# Redesigning a minibinder for NADH-cytochrome b5 reductase 1

The target is the FAD-binding FR-type domain of NADH-cytochrome b5 reductase 1 from Saccharomyces cerevisiae.

Target sequence: NDFQSFPLVEKTILTHNTSMYKFGLPHADDVLGLPIGQHIVIKANINGKDITRSYTPTSLDGDTKGNFELLVKSYPTGNVSKMIGELKIGDSIQIKGPRGNYHYE

Starting binder: LKIKRSDLRFINLGPVLLVEYRKYEIFIKAHPRNGYVYYVFIGFEEGDDPPFGLTYILPENASEEDFLNILREHIRRLQ

Computed backbone of the complex, before any changes:
Amino acid sequence: NDFQSFPLVEKTILTHNTSMYKFGLPHADDVLGLPIGQHIVIKANINGKDITRSYTPTSLDGDTKGNFELLVKSYPTGNVSKMIGELKIGDSIQIKGPRGNYHYE
Amino acid sequence: LKIKRSDLRFINLGPVLLVEYRKYEIFIKAHPRNGYVYYVFIGFEEGDDPPFGLTYILPENASEEDFLNILREHIRRLQ
């Protein structure tokens, strides 16, 4: 259960319900480290229930340092996507790296 | 049955390209590097299902038909 928190640092509106979200890493030279599979798991606690969803970042480690980027379509009846759509700059999400191979060291 | 170029609507949103086909929306971000382009496709269909994301790699000199073929493949996987 290796979820880590990362703050929202930028939101770019793409359509009325779809936006690009950038989350900050601890240091400007950090990369997310997504070596196997190209997705992460996001956890949200919604009404006391932990819900997880897999997301593929739109950023690639070779092109992106100090942050990673998610494209999220928000649904009124959604769970994780709704939580992300409600974030304000500085709010955090909880992310678990690639299945079994994410190394933050 | 092959999806035709004319069946697709392409919308340039700046940082990403949006492709619409029937109930599907596919957002595509391009990452050029070292003679190739890495395309991250994030597909949505109607409902609350999780988005379907994959990365496709084409040479930077790939044809439009090469791009359409990876797009057809991604749509097939959404179905």

All structures and binding outcomes here are computed predictions, untested by experiment.

## Round 1: F44E/T55A

Binder Phe44 rests on target Leu71 and Lys73, while binder Thr55 has no lasting contact. Is F44E/T55A a predicted downgrade from the starting baseline?

Yes, a large one. The binder shifts, and its Ala55 reaches target Thr56 and Tyr102, but its Glu44 finds no partner. A carboxylate probably suits the nonpolar patch at target Leu71 poorly.

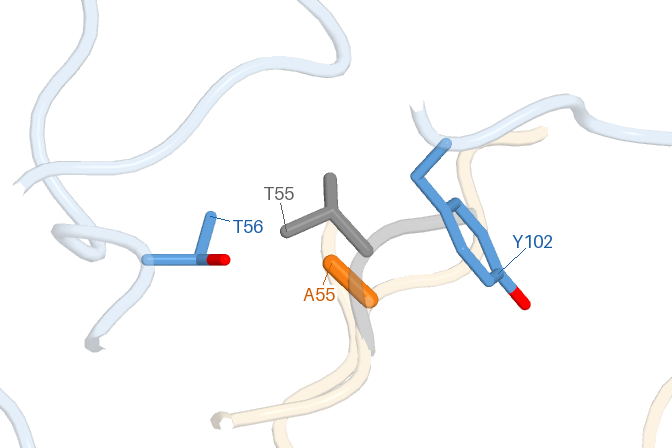
T55A near target Thr56 and Tyr102, with the old binder overlaid on the new pose (old side chain gray, new orange, target residues blue). In every panel, a dashed line is a polar contact in that particular model; a bond that most other predictions lack is treated as absent in the text.

## Round 2: P15I/F44Y/Y56F

Binder Pro15 touches target Leu14, binder Phe44 covers target Leu71 and Lys73, and binder Tyr56 has no steady partner. What affinity change is expected?

A large decrease. The pose shifts, binder Ile15 adds target Thr12 and Met20, and binder Tyr44 trades packing for a backbone hydrogen bond to target Lys73. Losing proline may loosen its loop, though no replacement is isolated.

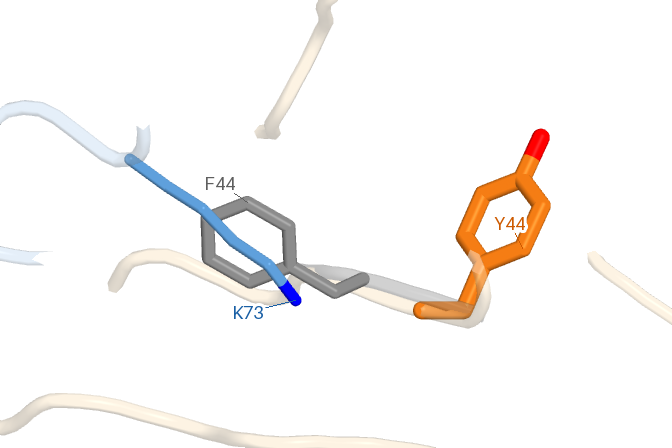
F44Y beside target Lys73, with the old binder overlaid on the new pose.

## Round 3: P15Y/P50D/P51F

These binder loop prolines touch target Leu14, Arg53 and Tyr55, respectively. Does replacing them make predicted binding less effective?

Yes, slightly. Binder Tyr15 hydrogen-bonds to target Glu69 and binder Phe51 spans target Ser54 to Thr56, but binder Asp50 only grazes target Arg53. Added loop flexibility may outweigh the new contacts.

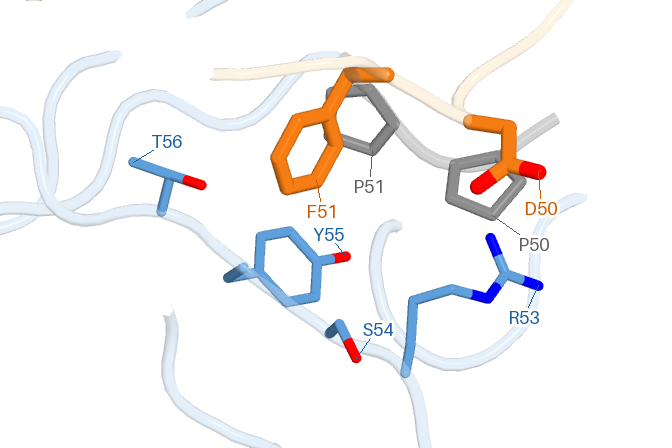
P50D/P51F beside target Arg53, Ser54, Tyr55 and Thr56.

## Round 4: K2E/I11V/R33I/D48S

Binder Arg33 touches target Leu60 and forms a salt bridge with target Asp63. Binder Asp48 grazes target Tyr75, and the other two lack steady contacts. Should this variant count as a predicted downgrade?

No, an upgrade, and it becomes the baseline. Binder Ile33 lies against target Gly62 and Asp63, and binder Ser48 makes a backbone hydrogen bond to target Tyr75. Either could help, but the four replacements cannot be separated.

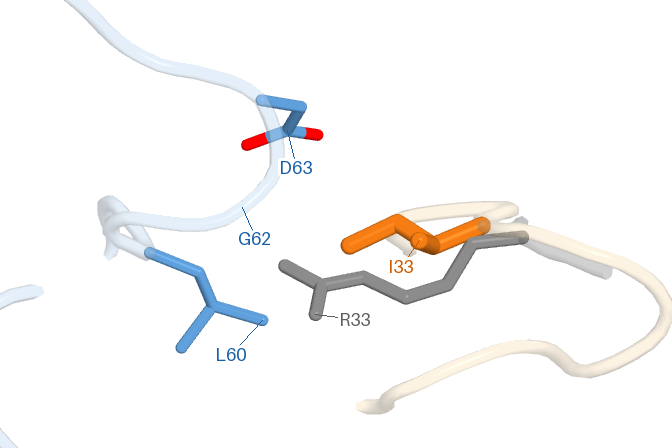
R33I near target Leu60, Gly62 and Asp63.

## Round 5: I33E/F44Y

Binder Ile33 meets target Gly62 and Asp63, and binder Phe44 meets target Leu71 and Lys73. How is affinity expected to change?

Hardly at all, so the baseline stays. Binder Tyr44 keeps the packing and hydrogen-bonds to the target's Lys73 backbone, while binder Glu33 only brushes target Gly62. A gain and a loss may cancel.

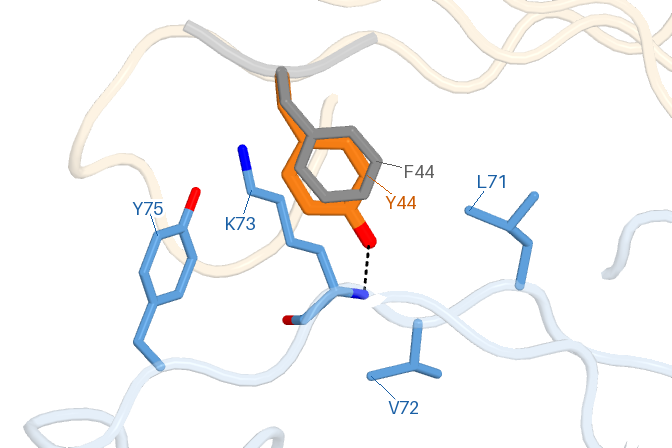
F44Y beside target Leu71, Val72, Lys73 and Tyr75.

## Round 6: K29T/I33H/G53N

Binder Lys29 forms a salt bridge with target Glu69, binder Ile33 touches target Gly62 and Asp63, and binder Gly53 skims target Thr56. Is the variant predicted to bind less effectively?

Yes, far less. Binder Thr29 bonds to the target's Thr58 backbone and binder Asn53 meets target Thr56, but binder His33 disengages. The lost salt bridge is a plausible cost.

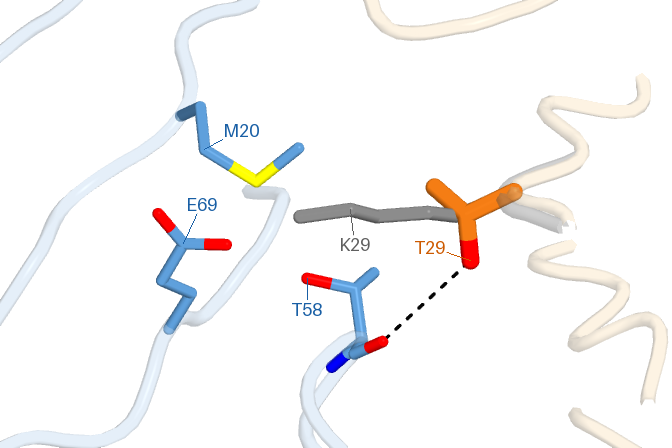
K29T near target Met20, Thr58 and Glu69.

## Round 7: F27I/K29N/F44M

Binder Phe27 covers target Thr15, Thr18 and Leu71, binder Lys29 pairs with target Glu69, and binder Phe44 covers target Leu71 and Lys73. Is this variant a downgrade in the predictions?

Yes, a large one. Binder Ile27 keeps only target Leu71, binder Met44 keeps only target Lys73, and binder Asn29 bonds to the target's Thr58 backbone. Giving up two broad rings and a charge pair probably costs too much.

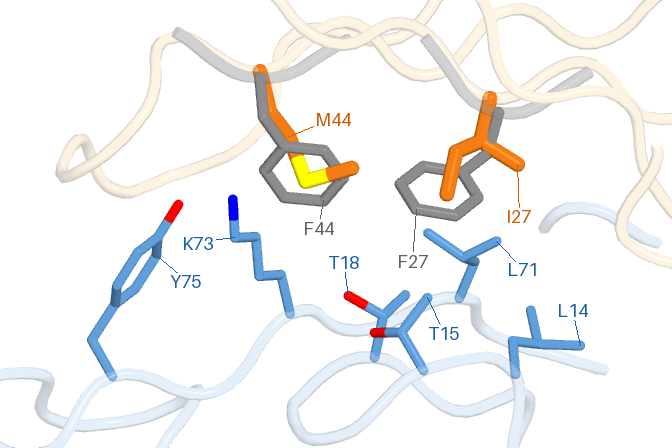
F27I/F44M near target Thr15, Thr18, Leu71 and Lys73.

## Round 8: K29L/H31Y/P51L

Binder His31 lies along the target's loop, hydrogen-bonding to its Thr58 backbone and Asp63. Binder Lys29 and Pro51 meet target Glu69 and Tyr55, respectively. What is the expected affinity change?

A large decrease. Binder Tyr31 keeps only the backbone bond of the two, binder Leu51 disengages, and binder Leu29 rests on target Thr58. A third setback without the charge at binder position 29 suggests that the salt bridge matters.

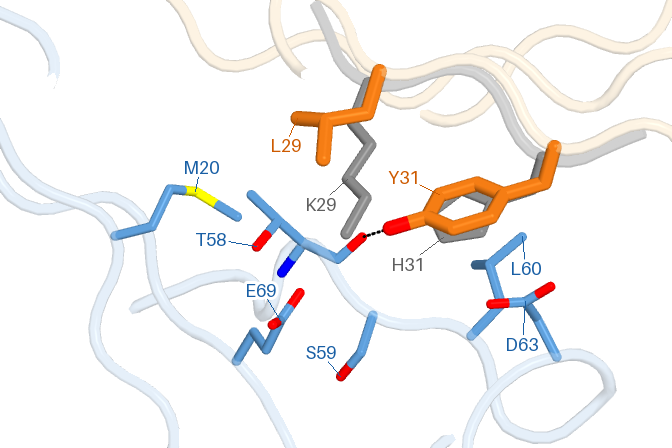
K29L/H31Y beside target Thr58, Leu60, Asp63 and Glu69.

## Round 9: V40Y/I42L

On one binder strand, Val40 touches target Thr58 and Leu60, and its neighbor Ile42 touches target Thr56, Thr58 and Leu71. Do these replacements weaken predicted binding?

Yes, greatly. Binder Tyr40 adds target Pro57, but binder Leu42 loses target Leu71, and binder Asp49 loses its salt bridge to target Arg53. Compact, beta-branched side chains may fit this strand better.

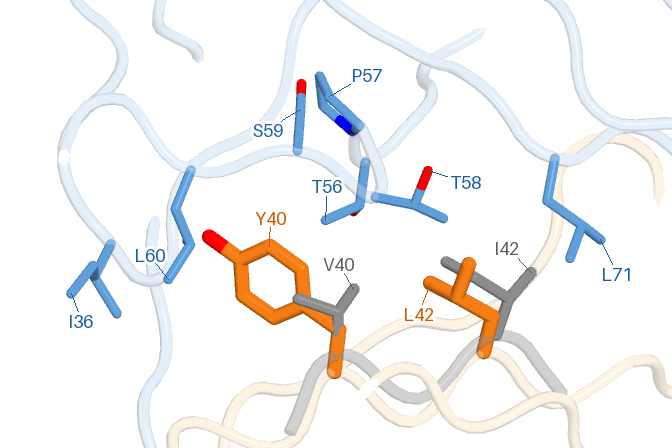
V40Y/I42L against target Thr56, Pro57, Thr58, Leu60 and Leu71.

## Round 10: F44Y/T55V

Binder Phe44 sits on target Leu71 and Lys73, and binder Thr55 on target Ile36. Should we expect a downgrade?

No, a slight predicted upgrade, which becomes the baseline. Binder Tyr44 leans on target Lys73 and bonds to its backbone. Binder Val55 keeps target Ile36, whose hydrocarbon side chain may prefer valine to polar threonine, though either replacement could explain the gain.

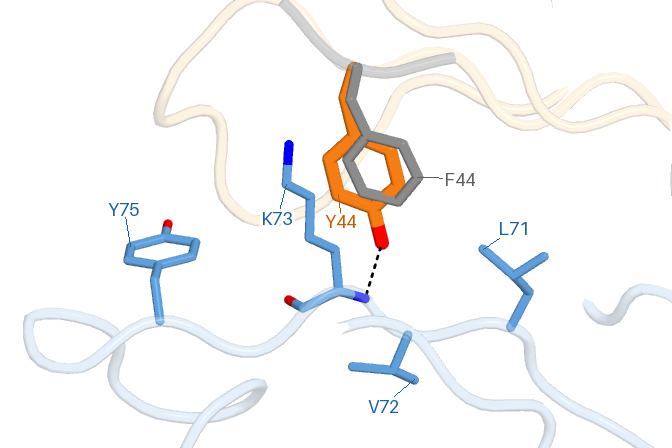
F44Y near target Leu71, Val72, Lys73 and Tyr75.

## Round 11: V16Y/K29R

Binder Val16 touches target Leu14, Met20 and Leu71, while binder Lys29 pairs with target Glu69. What affinity change is predicted?

None to speak of, and the baseline stays. Binder Arg29 preserves the salt bridge, suggesting that either positive side chain serves. Binder Tyr16 adds hydrogen bonds to target Thr58 and Glu69 without evident benefit.

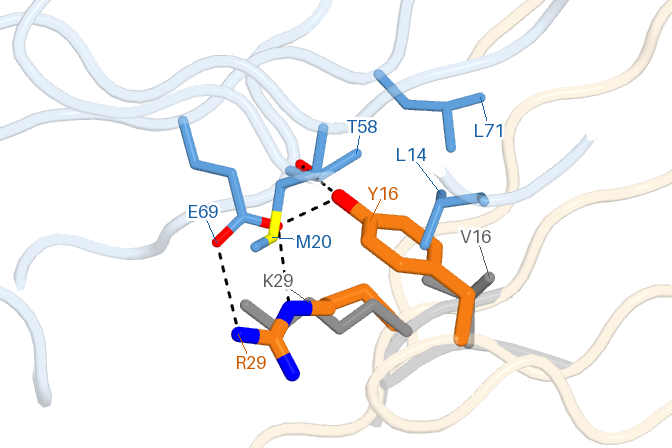
V16Y/K29R among target Leu14, Met20, Thr58, Glu69 and Leu71.

## Round 12: G47M/P51L/F52L/R77F

Binder Gly47 makes a backbone hydrogen bond to target Tyr75, binder Pro51 touches target Tyr55, and the others lack steady partners. Does modeled binding become less effective?

No, it is about as effective, and the baseline stays. Binder Met47 lies against target Tyr75, perhaps offsetting the contact that binder Leu51 gives up.

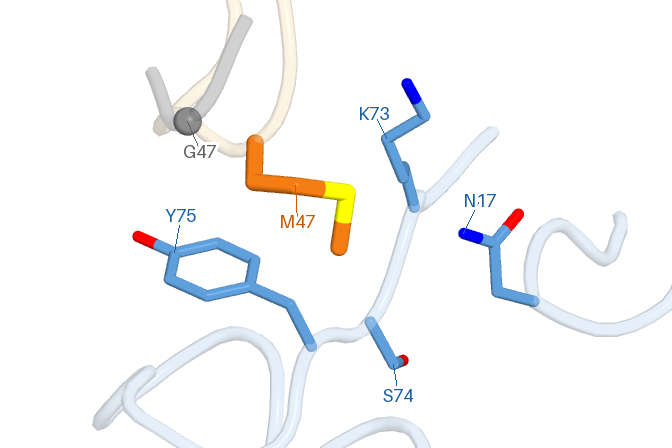
G47M near target Lys73, Ser74 and Tyr75.

## Round 13: P50E/Y56F/N69D

Binder Pro50 lies along target Arg53, Ser54 and Tyr55, while binder Tyr56 and Asn69 make no lasting contact. Is this a predicted downgrade?

No, an upgrade, and it becomes the baseline. Binder Glu50 only grazes target Arg53, while binder Ile42 and Asp49 pick up target Leu71 and Ser81, respectively. Negative charge near the arginine may help, but the contacts do not clearly explain the gain.

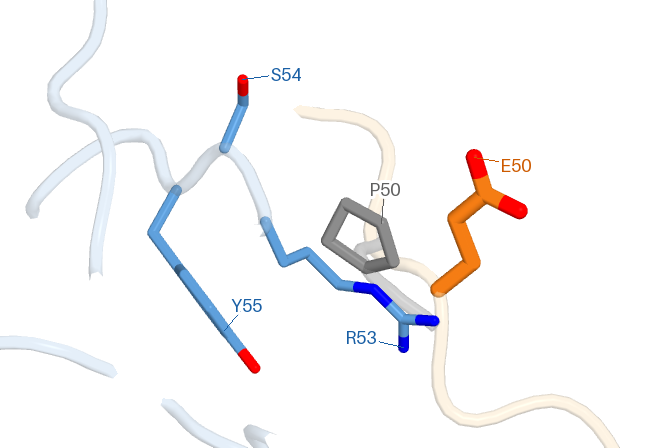
P50E beside target Arg53, Ser54 and Tyr55.

## Round 14: K23N/H31N/D49E

Binder His31 bonds to target Thr58 and Asp63, binder Asp49 bonds to target Arg53 and Ser81, and binder Lys23 has no steady partner. What happens to expected affinity?

Very little, so the baseline stays. Binder Glu49 keeps the salt bridge to target Arg53 and adds target Gly78 and Asn79. Binder Asn31 holds the target's Thr58 backbone but loses its Ser59 and Asp63. These changes may balance.

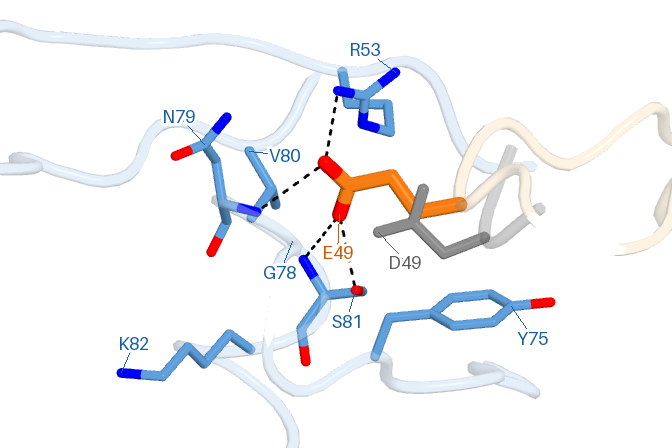
D49E among target Arg53, Tyr75, Gly78, Asn79 and Ser81.

## Round 15: L13V/V40N/I42Y

Binder Leu13 touches target Leu14, while binder Val40 and Ile42 together cover target Thr56, Thr58, Leu60 and Leu71. Is the variant a less effective binder in the predictions?

Yes, less effective. Binder Val13 keeps its partner. Binder Asn40 and Tyr42 hydrogen-bond to the target backbone but release target Leu60 and Leu71, suggesting that polar bonds substitute poorly for nonpolar packing here.

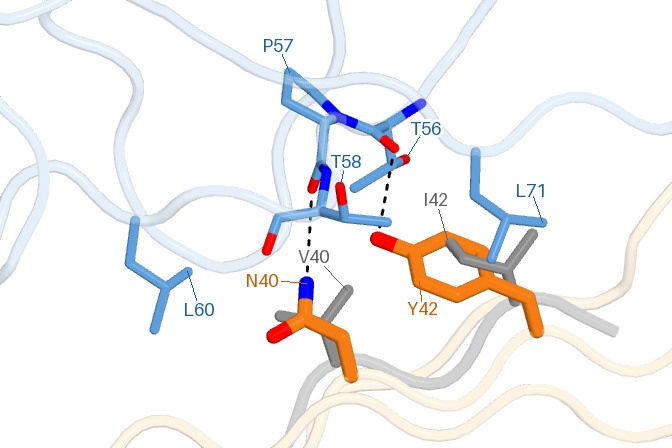
V40N/I42Y near target Thr56, Pro57, Thr58, Leu60 and Leu71.

## Round 16: P15I/V16W/E45Y/S48L

Binder Pro15 and Val16 together cover target Leu14, Met20 and Leu71. Binder Ser48 brushes target Lys73 and Tyr75, and binder Glu45 has no steady partner. Should a downgrade be expected?

Yes, a large one is predicted. Binder Trp16 adds target Thr58, but the other new residues find no lasting contact, and binder Gly47 and Asp49 lose their bonds to target Tyr75 and Ser81, respectively. Both binder loops may be disturbed.

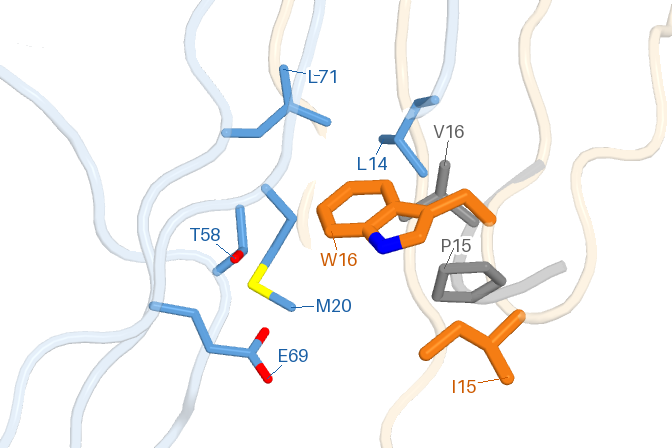
P15I/V16W near target Leu14, Met20, Thr58 and Leu71.

## The final design and what the target wants

The best design comes from round 13 and carries K2E/I11V/R33I/F44Y/D48S/P50E/T55V/Y56F/N69D. It is predicted to bind far better than the start, with a confidently modeled interface.

Final binder: LEIKRSDLRFVNLGPVLLVEYRKYEIFIKAHPINGYVYYVFIGYEEGSDEPFGLVFILPENASEEDFLDILREHIRRLQ

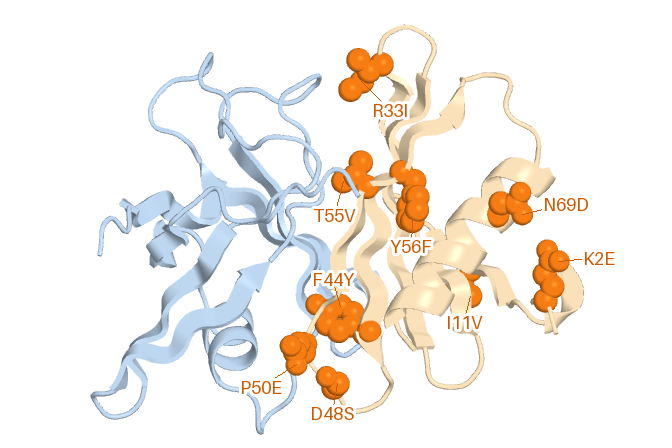
The final complex, with the target pale blue, the binder pale orange and side chains that differ from the start as orange spheres.

The predictions favor a largely nonpolar binder sheet over target Thr56, Thr58, Leu60 and Leu71, with compact Val40 and Ile42 on the binder and aromatic rings at its positions 27 and 44. Nearby, binder Pro15 covers target Leu14 and Met20, binder Ile33 meets target Gly62 and Asp63, and binder Val55 meets target Ile36.

Around that core, they favor a positive side chain at binder position 29 for target Glu69, an acidic one at binder position 49 for target Arg53, and histidine or asparagine at binder position 31 for the target's Thr58 backbone.

They disfavor binders that lose Pro15 or the charge at 29, lose the ring at 27 or 44, or put bulky or polar residues at 40 and 42, even when new hydrogen bonds form. Because the replacements come in groups, each single-position preference remains an inference.